Researcher: How does a small protein hold a surface that is mostly greasy and aromatic, yet has acids and an arginine set among the grease? The site is built largely of strands, so a binder can pair its own backbone with the target's, but its side chains must still suit each patch they meet. The target is a TLDc domain-containing protein from Coregonus, and the sequence may be only one domain of it. The binder is a minibinder of 65 residues.

Target sequence: MGGMDCSTSTLTVIRDNYGQVFGAFCPTTLRISLSYYGTGHTFLFSFSPQLQVYEWKFSNSFFVKGSPDYLAFGGGGGLFGLWLDDGLIHGRSQRCDTFDNDVLSSSDDFLINDLEVWAIS

Starting binder: MRASGIRIFKGKVEEVELEVEYDEDKVREKTSAFLQIQYRKKDGKYYLDFLDENNNILSEVEVPQ

Structure prediction before any mutation:
Amino acid sequence: MGGMDCSTSTLTVIRDNYGQVFGAFCPTTLRISLSYYGTGHTFLFSFSPQLQVYEWKFSNSFFVKGSPDYLAFGGGGGLFGLWLDDGLIHGRSQRCDTFDNDVLSSSDDFLINDLEVWAIS
Amino acid sequence: MRASGIRIFKGKVEEVELEVEYDEDKVREKTSAFLQIQYRKKDGKYYLDFLDENNNILSEVEVPQ
């Protein structure tokens, strides 16, 4: 049996307590892992204040991390581009080395009002 | 093609399913109920399109299949 083609991409979209909409695309399923995974096709986006797409800056390979306590996209220096707690209630966004992103919300800390996770295959 | 997922809204978890149409340059249904993101195929390549409220493409990003 050859390698399985598991080309399932995941699109995560959030509307926060400020009404801001943003999220992440990654070309893999989301999973718990002790290390980063994903590929450089991973990107962040925000519709607020206007549409911005933050693609890989080739700075590191810290694309996605699924801890038992959180899910994060983008990393470096202890900062996460998009960070979601395990209850999917609280989130955080900071400029990270992976995407050199702006803060995705209107604040570093936000509450999640709506969350959608789409599997695309 | 199918896109499926979950929505968490005020503590409610809903399963949703959208049919994503493969066609040259044909715009497909949004993948999010509260904003306009669509998955599209053109010339053997795949894109995520980010749309405004009038369904005009604001930006698009090529993605792997």
């Amino acid at each position: 049996m050859g390698g399985m083609d598991c080309s399932t991409s995941t699109l995560t979209v959030i509307r926060d307590n400020y009404g801001q909409v943003f999220g992440a695309f990654c070309p893999t399923t989301l999973r718990i892992s002790l290390s980063y995974y994903g590929t450089g096709h991973t990107f962040l986006f925000s519709f607020s204040p206007q549409l911005q797409v933050y693609e890989w800056k080739f700075s590191n390979s810290f694309f996605v991390k699924g801890s038992p306590d959180y899910l994060a996209f983008g990393g470096g220096g202890g900062l996460f581009g998009l960070w979601l707690d395990d209850g999917l209630i609280h989130g955080r966004s900071q400029r990270c080395d992976t995407f050199d992103n702006d803060v995705l919300s209107s604040s570093d800390d936000f509450l999640i009002n709506d969350l959608e996770v789409w599997a695309i295959s | 093609m199918r896109a499926s997922g979950i929505r968490i809204f005020k503590g409610k978890v809903e399963e949703v399913e959208l049919e994503v149409e493969y066609d040259e340059d044909k715009v497909r249904e949004k993948t999010s109920a509260f904003l306009q993101i669509q998955y599209r195929k053109k010339d053997g390549k795949y894109y995520l399109d980010f749309l405004d409220e009038n369904n005009n493409i604001l930006s698009e990003v090529e993605v792997p299949q």

What should a reader know before we change anything?

Modeller: That every structure and every verdict here is computed; nobody has measured binding. In the starting model, the binder's first strand runs beside a target strand, and the backbones of Ser4, Ile6 and Ile8 hydrogen-bond with the target's Ala119, Val117 and Leu115. Further along, the binder's Leu48, Phe50, Val61 and Val63 cover a greasy patch around the target's Phe25 and Phe43. The target's Trp118 lies between these regions, touched by the binder's Val16, Leu18 and Thr31.

Researcher: Start at the binder's first strand. Suppose R2K were present. Would this binder become a poorer binder of the target?

Modeller: No, about as good as before, by prediction, so the running best stays as it was. Arg2 only grazes the target's Ala119, Ile120 and Ser121, and Lys2 does the same. Both side chains are long and positively charged, which probably explains why so little changes.

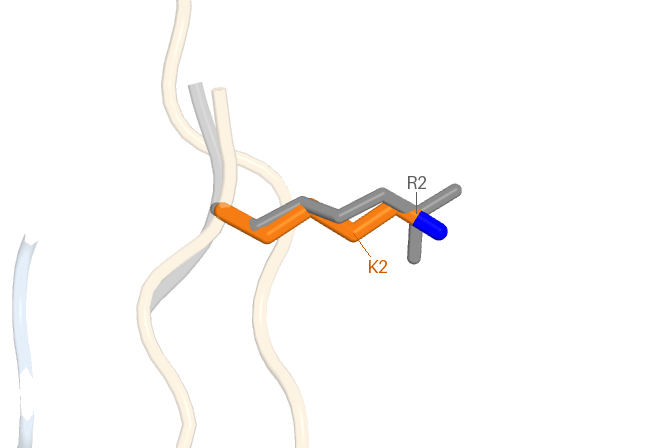
Close-up of R2K, with the old side chain gray and the new one orange; no target residue, which would be blue, is close enough to be drawn. Dashes in these pictures mark polar contacts in a single prediction; the description keeps to bonds found in a majority of the models.

Researcher: Next, two strand positions facing grease. Could you give me your verdict on L35K/F50I: a help, a hindrance, or neither for binding the target?

Modeller: A hindrance, the prediction says, and the running best is kept. Leu35 rests on the target's Val13, while Phe50 fills a patch made by the target's Phe43, Phe45, Phe47, Leu51 and Val53. The variant's pose is too uncertain to read new contacts from. A charged lysine is a likely misfit against valine, and isoleucine gives up an aromatic ring, but the pair can't be separated.

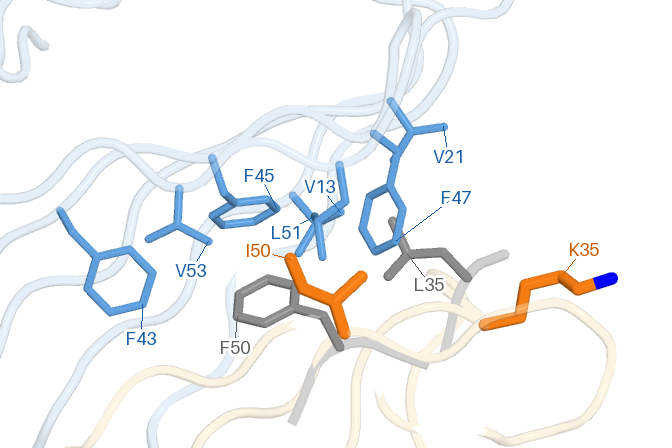
Close-up of F50I and L35K, the variant laid onto the earlier design's pose, with the target's Val13, Val21, Phe43, Phe45, Phe47, Leu51 and Val53.

Researcher: Predict the consequence of A3E/L58A for target engagement. One is on the first strand, the other on the sixth.

Modeller: Probably weaker engagement, so neither substitution is carried forward. Ala3 sits lightly against the target's Trp118, Ala119 and Ile120, and Leu58 packs against the target's Leu51. The model doesn't place the variant reliably. One plausible reading is that a charge arrives beside greasy residues while a greasy contact shrinks, though this step can't divide the blame.

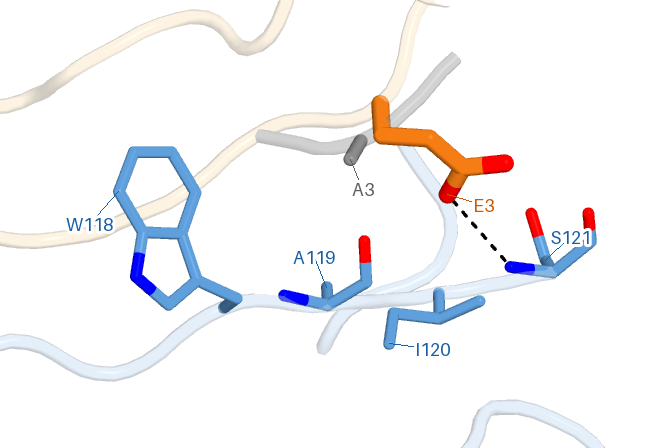
Close-up of A3E, with the target's Trp118, Ala119, Ile120 and Ser121.

Researcher: Suppose S59D were present, next door to Leu58. Would this binder become a poorer binder of the target?

Modeller: No, about as good as before, as far as the model can tell, and the running best doesn't change. Ser59 makes only light contact with the target's Leu51 and Val53, and so does Asp59. With so little resting on this side chain, the added charge presumably costs little.

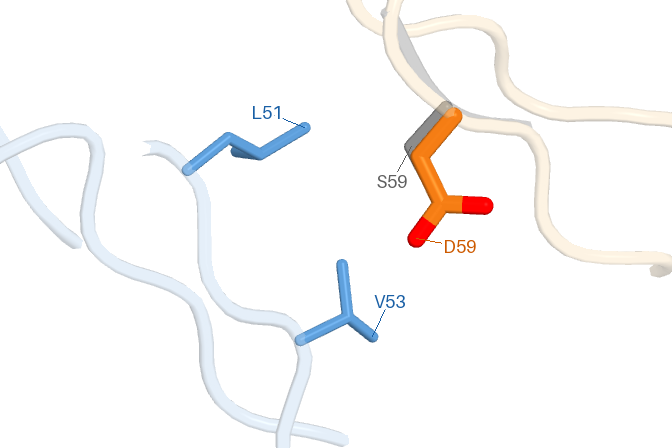
Close-up of S59D, with the target's Leu51 and Val53.

Researcher: Back to Leu58, this time made larger and alone. What is your verdict on L58F: a help, a hindrance, or neither?

Modeller: A hindrance, by prediction; Leu58 stays. It packs on the target's Leu51, and the model can't settle where the variant sits. Phenylalanine is just as greasy, so size is the likelier problem: the ring may be too bulky for the space leucine fills.

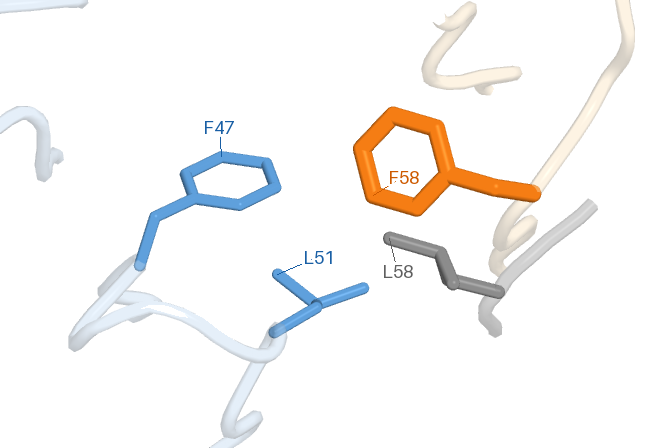
Close-up of L58F, with the target's Phe47 and Leu51.

Researcher: Predict the consequence of I6L/Y22W/F50T for target engagement.

Modeller: Probably weaker engagement, and the running best stands. Ile6 pairs through its backbone with the target's Val117, Tyr22 has no steady contact with the target, and Phe50 covers the target's Phe43, Phe45, Phe47, Leu51 and Val53. No reliable pose shows what replaces these contacts. Swapping Phe50 for a small, partly polar threonine is the most obvious loss, but with three substitutions together that remains a suspicion.

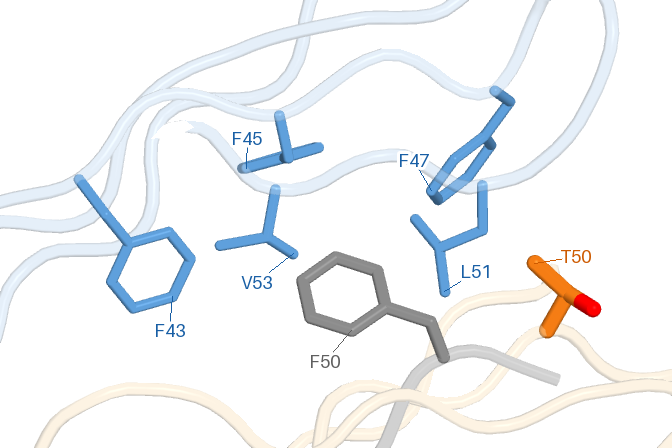
Close-up of F50T, with the target's Phe43, Phe45, Phe47, Leu51 and Val53.

Researcher: Now three larger side chains at once. Suppose T31M/L48F/S59F were present. Would this binder become a poorer binder of the target?

Modeller: Yes, a poorer one, the prediction says, so all three are dropped. Thr31 packs on the target's Trp118, Leu48 on the target's Phe25 and Phe43, and Ser59 lies lightly by Leu51 and Val53. The variant's own contacts are uncertain. The added bulk may not fit, but nothing here shows which position objects.

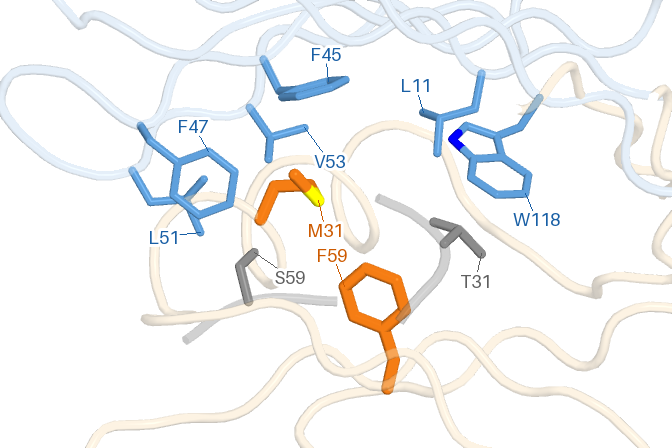
Close-up of T31M and S59F, the variant laid onto the earlier design's pose, with the target's Leu11, Phe45, Phe47, Leu51, Val53 and Trp118.

Researcher: Glu29, on the third strand, has no steady contact with the target. What is your verdict on E29L: a help, a hindrance, or neither?

Modeller: A help, and a large one by prediction; E29L joins the running best. Leu29 now packs on the target's Trp118, as does the binder's Val20, and Lys10 gains a backbone pairing with the target's Asn113. There are costs: Val16 leaves Trp118, Phe34 leaves Val13, Ile37 leaves Phe45, and the binder's Arg7 ends up near the target's Arg15, a like charge. The likely gain is a greasy side chain beside tryptophan in place of a charged one.

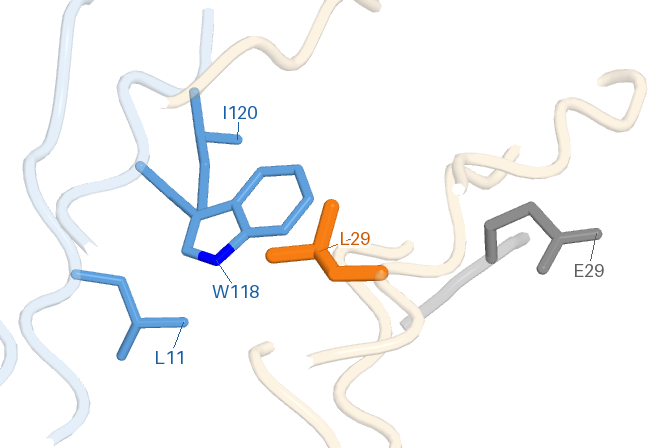
Close-up of E29L, the old binder laid onto the new pose, with the target's Leu11, Trp118 and Ile120.

Researcher: With Leu29 in place, predict the consequence of R2P/Y39N for target engagement.

Modeller: Probably much weaker engagement, and both are left out. Arg2 now pairs through its backbone with the target's Ser121, and Tyr39 packs on the target's Ile120. The variant has no dependable pose. Proline has no backbone N-H, so it is a poor candidate for strand pairing, while asparagine gives up a ring; either could contribute.

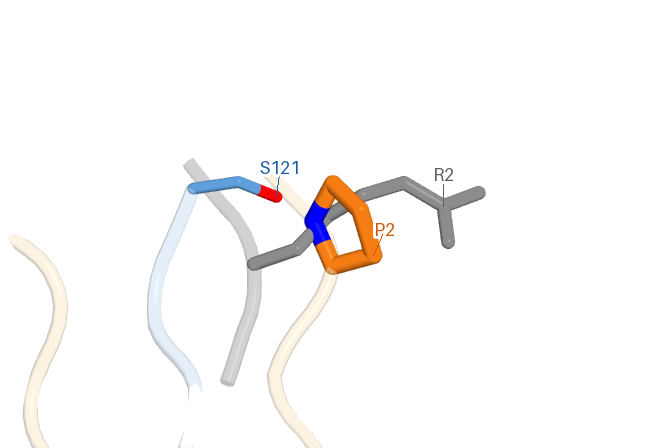
Close-up of R2P, with the target's Ser121.

Researcher: Suppose M1L/F34N were present. Would this binder become a poorer binder of the target?

Modeller: No, a better one, by prediction, and both substitutions are carried forward. The altered side chains don't show why. Residue 1 grazes the target's Ser121 before and after, and residue 34 has no steady target contact either way. The changes lie elsewhere: the binder's Thr31 packs on Trp118 again, and Tyr39 reaches Ser121. Perhaps a polar asparagine suits a spot where phenylalanine had no greasy partner on the target, but M1L came along too.

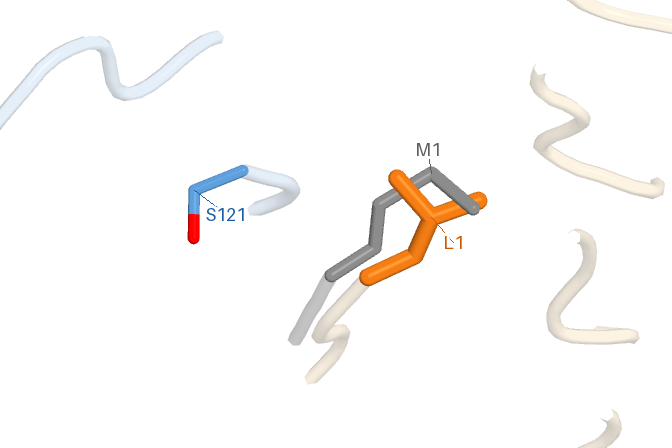
Close-up of M1L, with the target's Ser121.

Researcher: The next three lie close together, around the start of the fourth strand. What is your verdict on T31V/S32F/L35I: a help, a hindrance, or neither?

Modeller: A help, the model predicts, and all three enter the running best. Ser32 hydrogen-bonds to the target's Glu116 with its side chain, and its backbone bonds to Arg15 and Glu116. Phe32 keeps the backbone bond to Glu116 and packs across the target's Val13, Ile14, Arg15, Val21, Asp114, Leu115 and Glu116. Val31 moves from Trp118 to Val13 and Glu116, while Ile35 stays on Val21 and Phe47, as Leu35 was. The broad new contact of Phe32 is the likeliest source of the gain, though no step tests it alone.

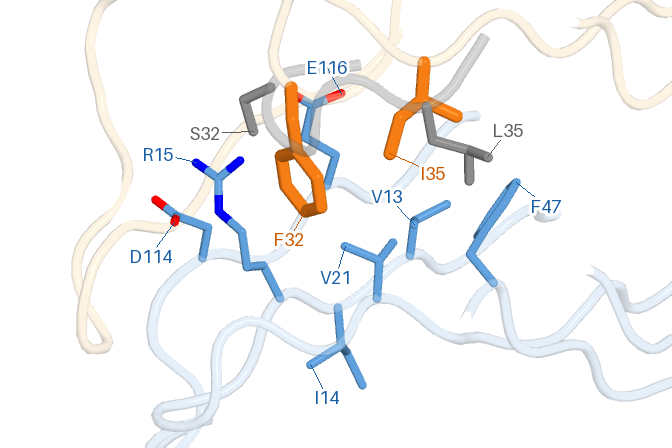
Close-up of S32F and L35I, with the target's Val13, Ile14, Arg15, Val21, Phe47, Asp114 and Glu116.

Researcher: Predict the consequence of L29M/K30Q for target engagement.

Modeller: Probably weaker engagement, so Leu29 and Lys30 remain. On paper the contacts look richer: Met29 packs on the target's Leu11, Trp118 and Ile120, where Leu29 packs on Trp118 alone, and Gln30 brushes Glu116 and Trp118. Against that, the binder's Val31 loses Glu116. Lysine's positive charge near that glutamate may be missed, but the contacts don't settle it.

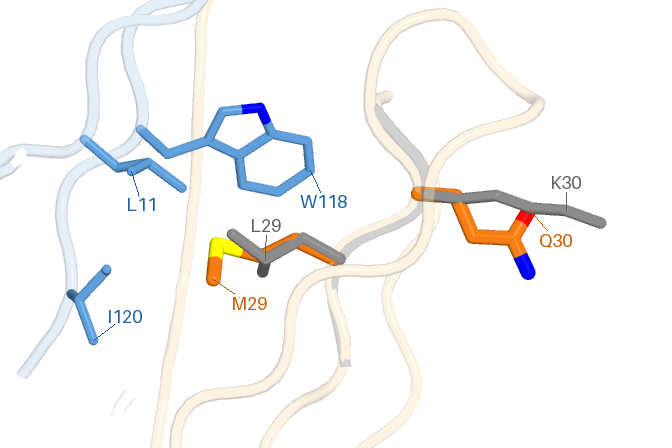
Close-up of L29M and K30Q, with the target's Leu11, Trp118 and Ile120.

Researcher: Glu62 sits on the sixth strand. Suppose E62K were present. Would this binder become a poorer binder of the target?

Modeller: Yes, a much poorer one, by prediction, and Glu62 stays. Its contacts hardly account for that. Both Glu62 and Lys62 only skim the target's His41, and the one listed loss is distant: the binder's Leu18 no longer packs on Glu116. The substitution reverses a charge, but how that matters is not visible here.

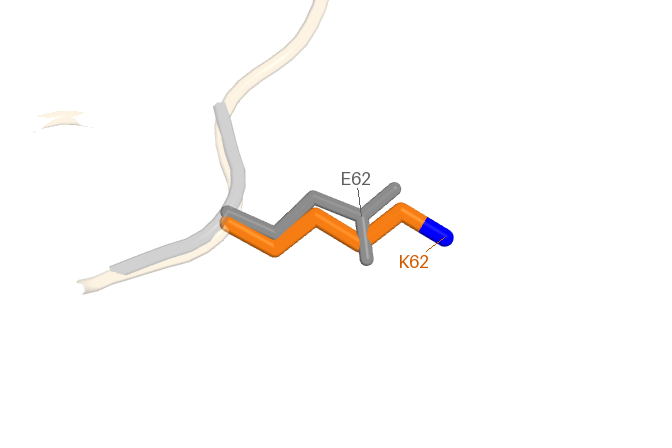
Close-up of E62K; no target residue is close enough to be drawn.

Researcher: Gly5 lies between two backbone-pairing residues on the first strand. What is your verdict on G5A: a help, a hindrance, or neither?

Modeller: A hindrance, and a severe one in the prediction; glycine is kept. Gly5 lies lightly by the target's Val117 and Trp118, whereas Ala5 packs on Trp118. Leu29 also gains Ile120, but Leu18 and Val31 lose Glu116 and Phe32 loses Val21. Even one methyl group may be too much in this spot, shifting neighbours that were well placed.

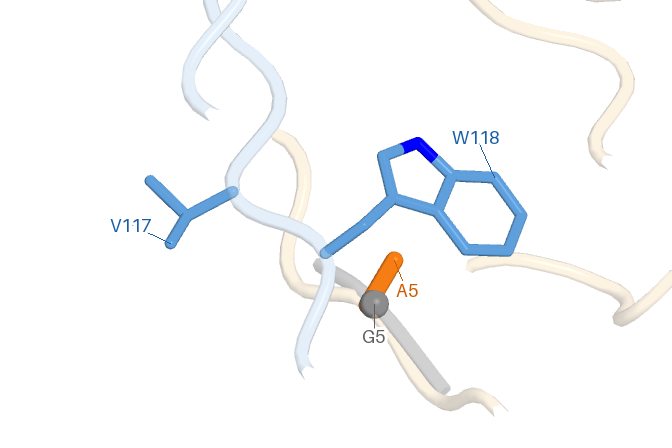
Close-up of G5A, with the target's Val117 and Trp118.

Researcher: Predict the consequence of F9Y/L18Y for target engagement.

Modeller: Probably much weaker engagement, and neither is adopted. Tyr9 still packs on the target's Asp114, as Phe9 does. Leu18, however, packs on Glu116 and Trp118, and Tyr18 has no steady contact with the target. Val16 picks up Trp118, but Lys10 loses its backbone pairing with Asn113. Losing leucine's greasy contact is the clearer suspect, though F9Y isn't cleared.

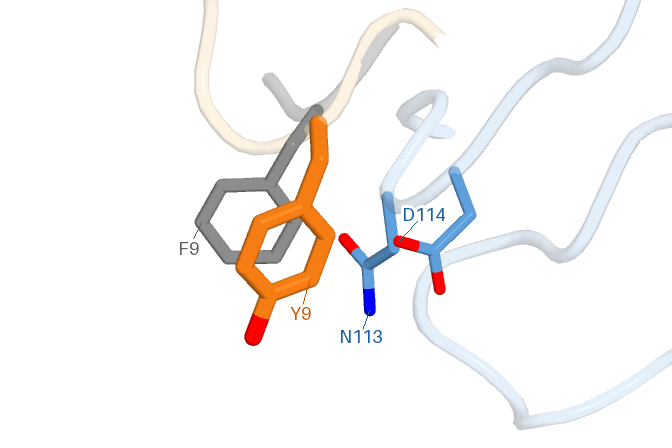
Close-up of F9Y, with the target's Asn113 and Asp114.

Researcher: Suppose R2K/G5A were present. Would this binder become a poorer binder of the target?

Modeller: Yes, a much poorer one, the model predicts, and the running best holds. Lys2 keeps the backbone pairing with the target's Ser121. Ala5 again packs on Trp118, and Leu18 again loses Glu116. Since G5A alone is predicted to do similar harm, and R2K alone made little difference in the starting design, the alanine is the likely cause.

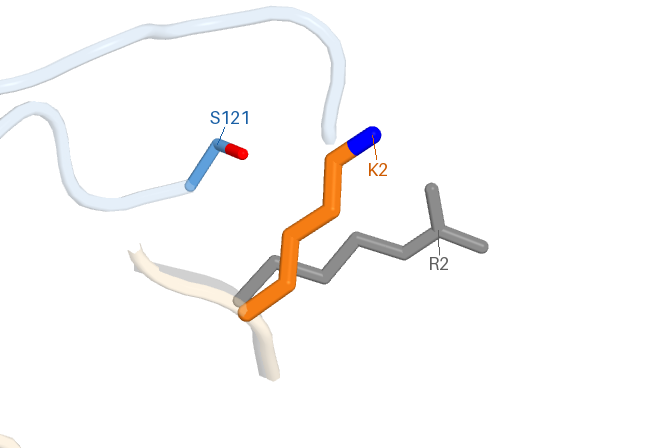
Close-up of R2K, with the target's Ser121.

Researcher: What is your verdict on S4T/V63I: a help, a hindrance, or neither?

Modeller: A hindrance, by prediction, so Ser4 and Val63 stay. The direct contacts survive: Thr4 keeps its backbone pairing with the target's Ala119, and Ile63 still packs on Phe25. Around them, Ala3 gains Ile120 and Tyr39 gains Phe25, while Leu18 loses Glu116 and Pro64 loses Pro27. Both new side chains are slightly larger, but the contacts don't explain the result.

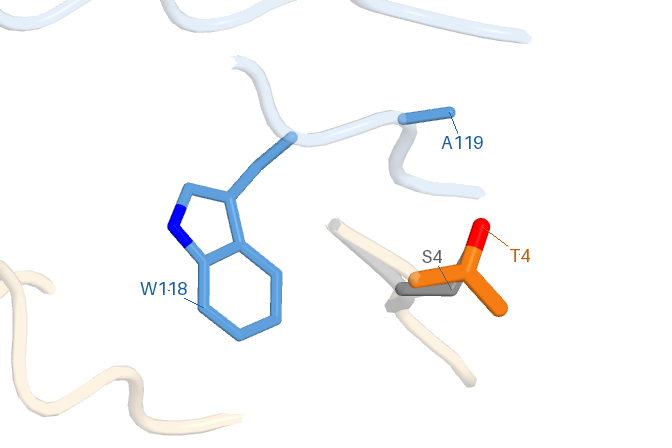
Close-up of S4T, with the target's Trp118 and Ala119.

Researcher: Which design stands at the end, and how does it differ from the start?

Modeller: The one carrying M1L/E29L/T31V/S32F/F34N/L35I. It is predicted to be far better than the starting binder, and its modelled interface is confident.

Final binder: LRASGIRIFKGKVEEVELEVEYDEDKVRLKVFANIQIQYRKKDGKYYLDFLDENNNILSEVEVPQ

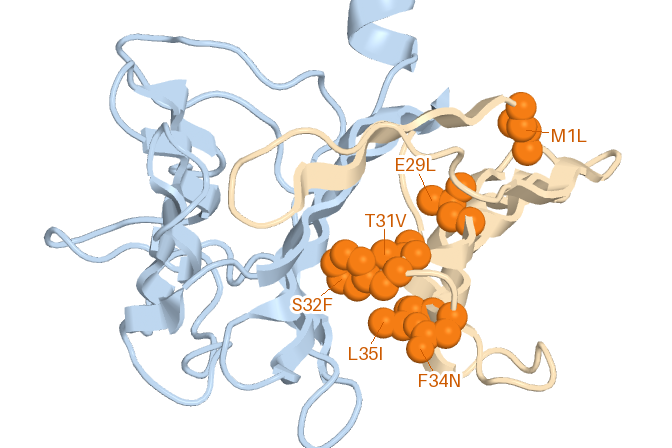
The whole final complex, target pale blue and binder pale orange, with the side chains that differ from the start as orange spheres.

Researcher: So what does this target want from a binder?

Modeller: First, a well-paired strand. In the final model the backbones of the binder's Arg2, Ser4, Ile6, Ile8 and Lys10 pair with the target's Ser121, Ala119, Val117, Leu115 and Asn113. The predictions favor glycine at 5, where alanine alone does great harm. Position 2 tolerates arginine or lysine; proline there is suspect, though it was tried only alongside Y39N.

Second, greasy side chains of the right size around the target's Trp118. Leucine at 29 has the firmest support, because E29L acted alone. Leucine at 18 also looks valuable, with less certainty. Phenylalanine at 32 is favored for its reach across Val13, Val21 and the residues beside them, but its gain is shared with T31V and L35I.

Third, a snug greasy cover over the target's Phe25, Phe43, Phe45, Leu51 and Val53. Phe50 is best left aromatic, since both steps that replace it are predicted to be worse, each in company. Leu58 is best left as leucine: phenylalanine fails alone, and alanine fails beside A3E.

What to avoid is charge facing grease, as L35K suggests, and extra bulk where the fit is already close. Few contacts don't make a position free to change, either: S59D costs little, yet E62K is predicted to cost a great deal for reasons the model doesn't reveal.